The target is methylisocitrate lyase from Aspergillus.

Target sequence: MTTAARLDRADLAFAALSDFASNAQMIANLDTRILLIADADVGFGGPPNIARMVTTYHSCGVAGFHIEDQVANKRCGHLRGKEVVDVETWKLRICACVIGRDSMHGGCDIVIIARTDALAVEEYEAALERLVAARECGADMGFFEAIETEEQIKNAVQLLAPMPLRSLLSPGKRVS

Starting binder sequence: RKYSIKLSIIWFPTDDGKPYIEIIQDVYDEDGNPVSSEVIYRADDPDVDFEVVEDDDGNPVVVIYN

The two are predicted to dock like this:
């Protein structure tokens, strides 16, 4: 698993992006019939690095990516469980993705998937608001990590419209 | 060789309030590299009925009820 690199400093963010991009390029070259959705983690740095990540993934043939609202570097002396950045920082990550995509001549239709992990540490409504904010900033799809109940899913789909919602399907899930 | 499977669903909102859905199957090799990503089910019928069960190997499987 070469995409799980953890970075201790900002100047290492570029090396981790290069590793993620190299893996995405190699897989896309093996089978061009597959629409590759790449993992962008937290964006590999601040807004300029995030915008560069988008142009890099586009040049590698990536069809879309998901970027998440967790804190950037868990090794910077943080001794706690899962943690998300504040909403304004989250918005800046998504805006940077959009800027990166929109900066390319000839157009780019890479799919920006905004993933929130906030349900692990906040109430459902607060986590949903992060996806609403991502939609307002220009994300193409929401990814609601750990969403559990059919009622929450139905509510999220309605409130996030017209932005589609993605989630994992686990054994025991029923939709009728 | 042992692959892992992840299933996901995408709800696409529609004008009539009945979302269109796609179920995506992602297959990964033992090192966690993606092998394939396919839409295995599409539905625009408001009577969509499915569940996710576990096969004998612990992998998720979608069961569609018609």

All structures and effects on binding described here come from prediction, and none has been measured in the laboratory.

## Mutant 1: the first and fourth strands

The starting binder serves as the first template, the design against which a mutant is compared. Together, I9V, V52I and V53E are predicted to be tolerated. Positions 9 and 52 keep their backbone hydrogen bonds to the target and their contact with its L169, although I52 loses side contact with K173. Position 53 only grazes target P171 in either form. The template is unchanged.

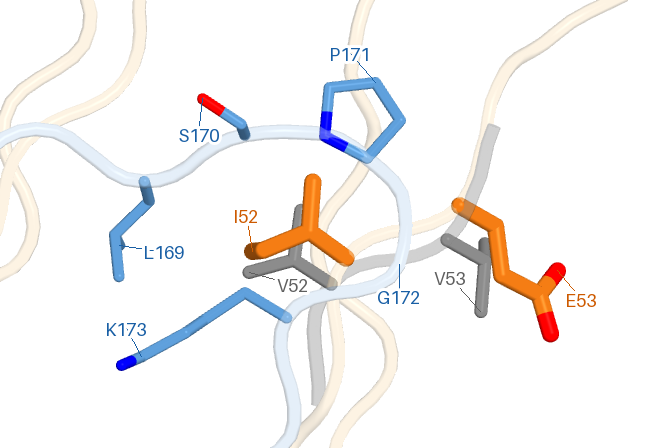
V52I and V53E beside target L169 to K173, with old side chains gray, new ones orange and target residues blue. Here and below, any dashes link polar atoms that lie close in one sampled model; only those that persist from model to model count as bonds in the text.

## Mutant 2: position 48

The predicted effect of V48S is neutral. Valine and serine alike merely brush target V175 and S176, so this loop position probably gains little from a hydrophobic side chain. The template keeps V48.

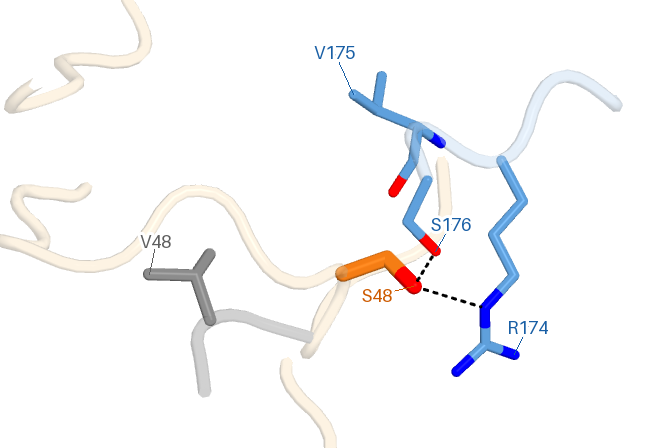
V48S near target R174, V175 and S176, with the old binder laid onto the new pose.

## Mutant 3: positions 9 and 12

The pair I9T and F12I is predicted to weaken binding. T9 retains the backbone hydrogen bond to target S167 but sets a hydroxyl near the nonpolar L169. I12 hardly reaches target P164, against which the phenylalanine ring rested. Either change could be responsible, and neither is kept.

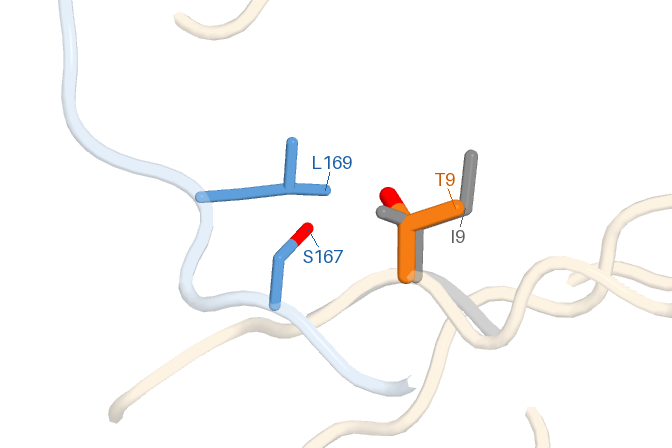
I9T beside target S167 and L169.

## Mutant 4: positions 10 and 54

For I10L with E54D, the predicted effect is negative. Position 10 still meets target M141 and R166, and position 54 still meets P171, but the binder shifts and its P34 leaves target I27. The local contacts do not explain the decline. Both substitutions are discarded.

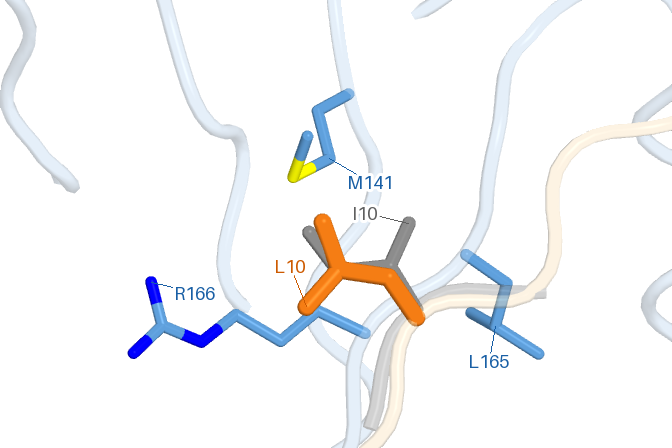
I10L near target M141, L165 and R166, with the old binder laid onto the new pose.

## Mutant 5: position 50

F50T is predicted to be damaging. In the fourth strand, the F50 ring lies against target L169 and V175. Threonine adds a hydrogen bond to the V175 backbone but gives up this packing and a backbone hydrogen bond to R174. The small polar side chain apparently cannot replace the ring's hydrophobic surface, and F50 stays.

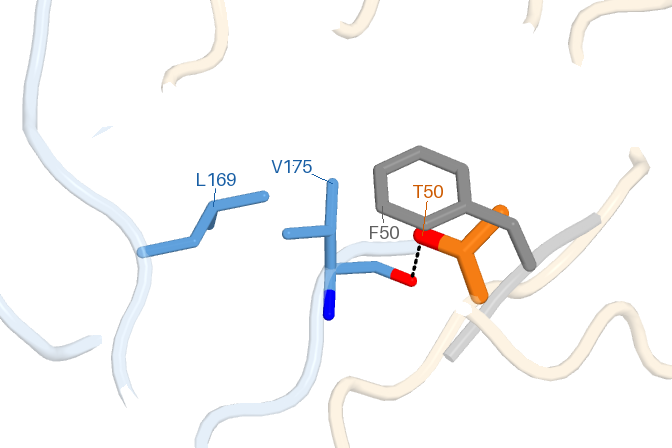
F50T beside target L169 and V175.

## Mutant 6: positions 45 and 48

D45F and V48A together are predicted to strengthen binding. D45 has no stable partner, whereas F45 reaches from its loop to target E150 and V175. A48 remains as peripheral as the valine. The added packing may help, but the pair does not reveal which substitution matters. This mutant becomes the template.

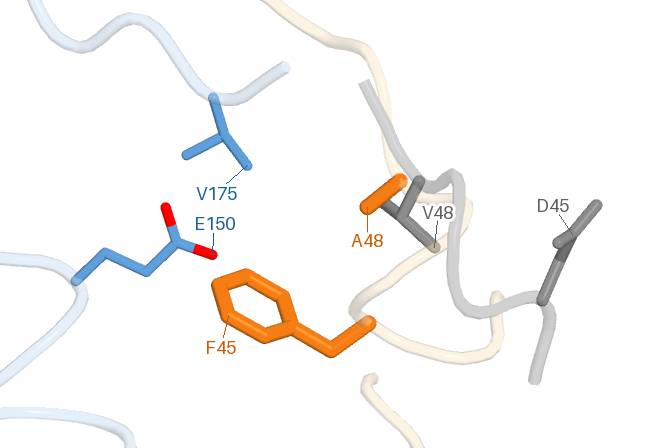
D45F and V48A near target E150 and V175, with the old binder laid onto the new pose.

## Mutant 7: position 62

V62L is predicted to be advantageous. Neither side chain at this fifth-strand position makes lasting contact with the target, so the interface offers no explanation. An effect on the binder's own fold is possible. L62 joins the template.

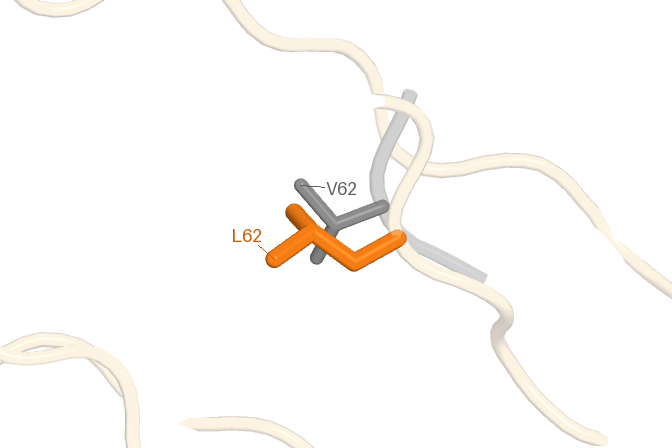
V62L, with no target residue close enough to be drawn.

## Mutant 8: position 45

The reversion F45D is predicted to be tolerated. In the current template F45 only skims target E150 and V175, and aspartate gives up that light contact at no evident cost. This cautions against crediting the ring alone for the gain in mutant 6. The template retains F45.

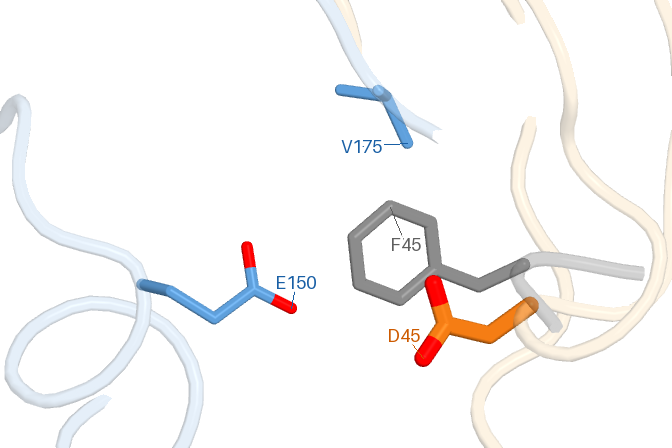
F45D near target E150 and V175.

## Mutant 9: position 23

I23Y is predicted to be severely damaging. From the second strand, I23 meets target L169, as do binder L7, I9, F50 and V52. With tyrosine, no reliable placement of the binder emerges. The larger ring and its hydroxyl may not fit this hydrophobic cluster, and the substitution is rejected.

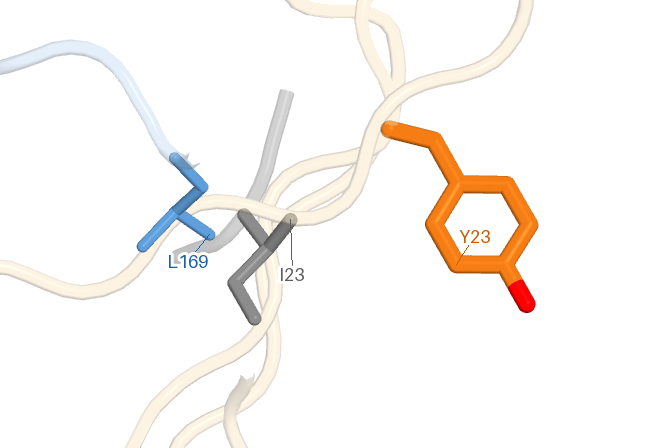
I23Y beside target L169, with the mutant laid onto the template's pose.

## Mutant 10: positions 33 and 49

Combining N33D and D49Y has a negative predicted effect. D33 loses the asparagine's hydrogen bond to target N23 and its contact with I27. Y49 lies against target V175 and S176 but cannot form the aspartate's salt bridge to R174. The binder shifts, and its F50 and Y65 also lose interactions with R174. Either loop could account for the result, and the template stands.

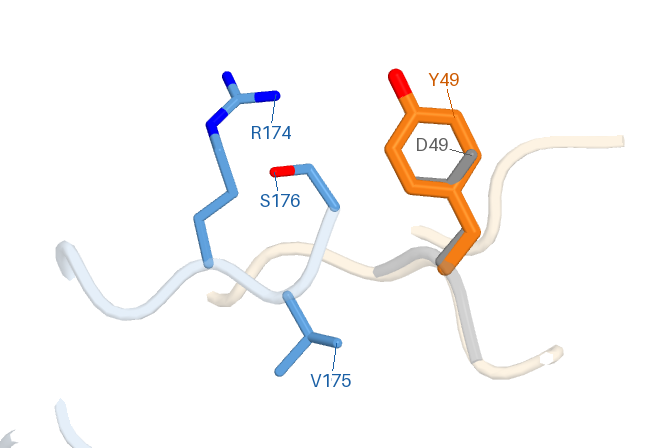
D49Y near target R174, V175 and S176, with the old binder laid onto the new pose.

## Mutant 11: position 51

E51V is predicted to weaken binding. Both side chains touch target R174, but with valine the neighboring binder residue F50 loses its backbone hydrogen bond to that arginine. Although E51 forms no salt bridge in this template, its length and negative charge may suit R174 better. E51 is retained.

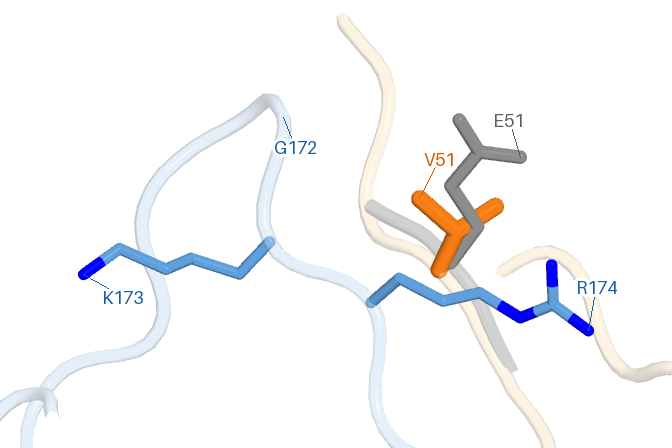
E51V beside target G172, K173 and R174.

## Mutant 12: positions 13, 19 and 65

The predicted effect of P13N, P19E and Y65L is strongly negative. In the template, P13 meets target A161 and P162, P19 meets V157, and Y65 lies along R174. The mutant has no dependable binding arrangement. Replacing rigid, nonpolar prolines with flexible polar residues may loosen the loop, though the lost tyrosine could also contribute. None is carried forward.

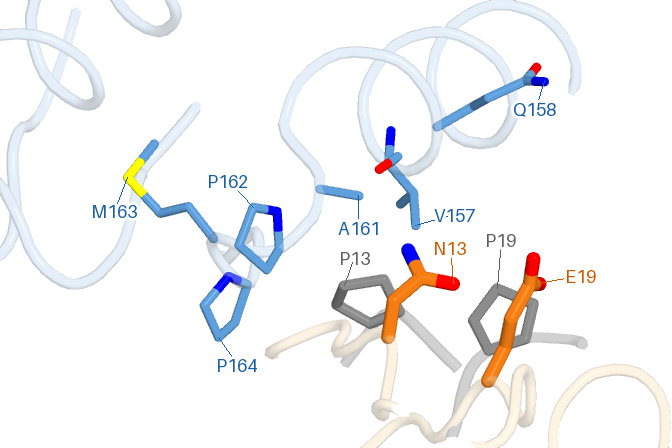
P13N and P19E near target V157, Q158 and A161 to P164, with the mutant laid onto the template's pose.

## Mutant 13: positions 7, 37 and 52

L7F, S37L and V52W are together predicted to weaken binding greatly. Template residues L7 and V52 both contact target L169 and hydrogen-bond to the target backbone, while S37 only grazes target L35. The mutant's position on the target is too uncertain to interpret. Crowding by the aromatic rings is a plausible cause, though no substitution is tested alone. All are discarded.

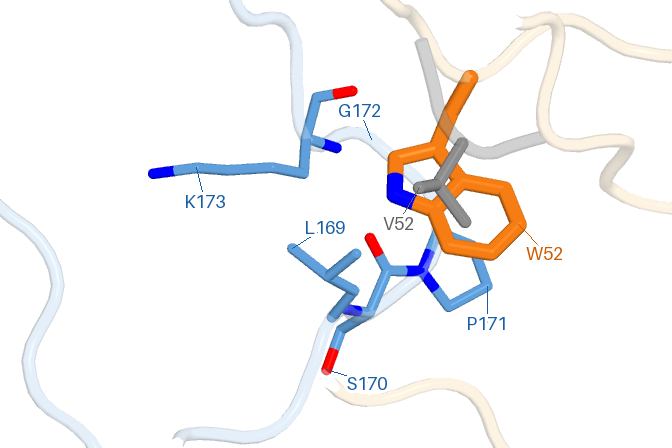
V52W beside target L169 to K173, with the mutant laid onto the template's pose.

## Mutant 14: positions 31, 32 and 34

D31L, G32R and P34I have a neutral predicted effect. L31 meets target N23, and I34 exchanges the proline's contacts with target I27 and L36 for packing and backbone bonding to I37. R32 forms salt bridges with target D39 and E68 but also approaches the positively charged K74 and R115. Repulsion, along with contacts lost at target R166 and P171, may offset the gains. The template does not change.

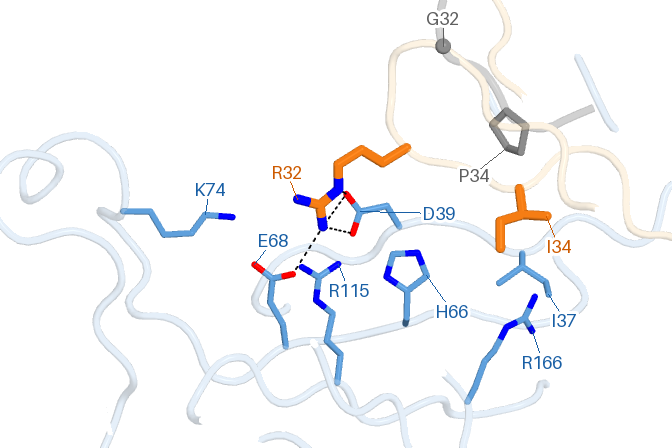
G32R and P34I among target I37, D39, H66, E68, K74, R115 and R166, with the old binder laid onto the new pose.

## Mutant 15: positions 8, 12 and 18

The combination of S8T, F12Y and K18D is predicted to be advantageous. T8 still touches target R166 but loses the serine's hydrogen bond to it, and Y12 keeps a ring against P164. K18 had no steady partner, whereas D18 forms a salt bridge with target K154, which binder F45 now also reaches. The charge reversal is an appealing explanation, but it is not isolated, and binder D26 meanwhile loses its salt bridge to R166. All three substitutions enter the template.

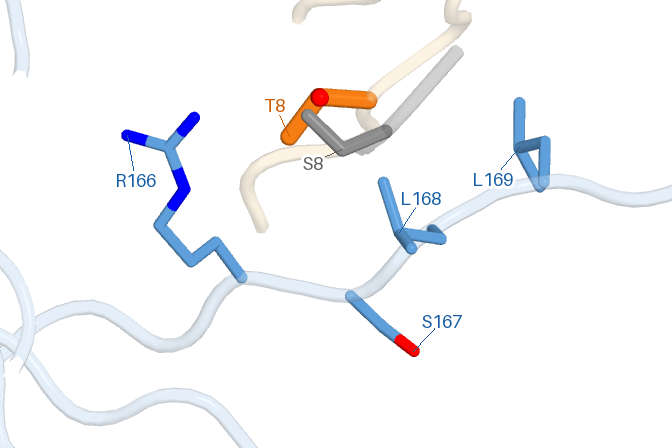
S8T beside target R166 to L169.

## Mutant 16: position 11

W11M is predicted to be tolerated. Methionine keeps the backbone hydrogen bond to target L165 and contact with I153, L165 and R166, while losing the tryptophan's reach to I147, V157 and S167. A flexible hydrophobic side chain seems sufficient here. The template keeps W11.

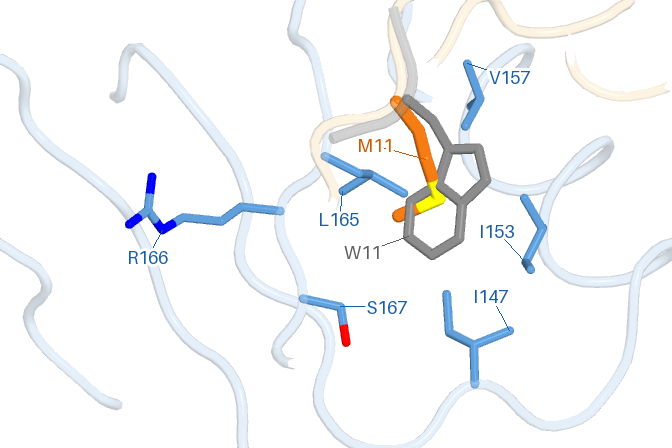
W11M among target I147, I153, V157, L165, R166 and S167.

## Mutant 17: position 37

For S37H, the predicted effect is neutral. This third-strand serine has no stable partner in the template, and histidine only brushes target I34 and L35, probably too lightly to matter. The substitution is not adopted.

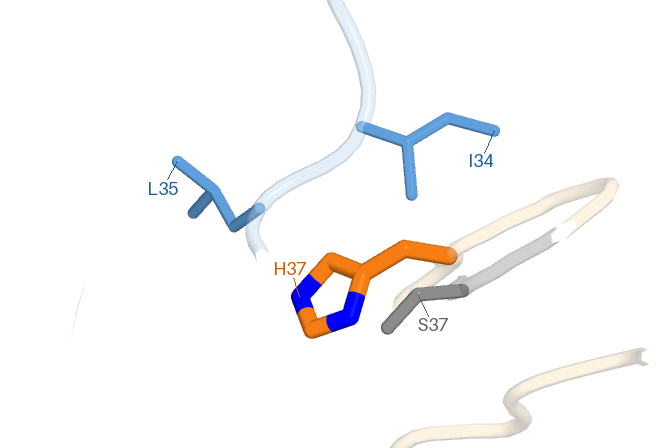
S37H near target I34 and L35.

## The resulting design

The best design overall is mutant 15, which carries S8T, F12Y, K18D, D45F, V48A and V62L. It is predicted to bind far better than the starting binder, and its interface is modelled with confidence.

Final binder sequence: RKYSIKLTIIWYPTDDGDPYIEIIQDVYDEDGNPVSSEVIYRADFPDADFEVVEDDDGNPVLVIYN

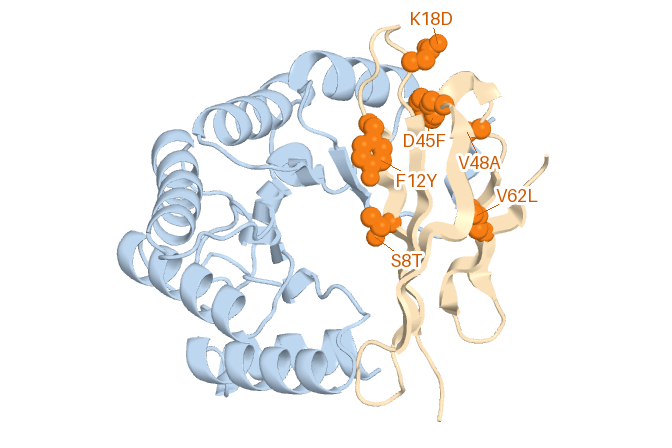
The final complex, with the target pale blue, the binder pale orange and side chains that differ from the start shown as orange spheres.

## What the target favors

The predictions favor a binder that pairs backbone with the target through two strands: positions 7, 9 and 11 with target L169, S167 and L165, and positions 50 and 52 with the stretch from G172 to V175. Around target L169 they favor modestly sized aliphatic side chains at binder positions 7, 9, 23 and 52, and phenylalanine at 50. Position 11 accepts tryptophan or methionine against target I153 and L165.

On evidence from combined substitutions, the predictions also lean toward an aromatic ring at binder position 12, prolines at 13 and 19, and aspartate at 18 facing target K154. Acidic residues at 49 and 51 appear to suit target R174. Leucine is preferred at 62 for reasons the contacts do not show, while positions 37, 45 and 48 allow some variety.

The predictions argue against tyrosine at 23, threonine at 50 and valine at 51. More tentatively, they discourage other bulky additions around target L169 and the loss of the loop prolines at 13 and 19.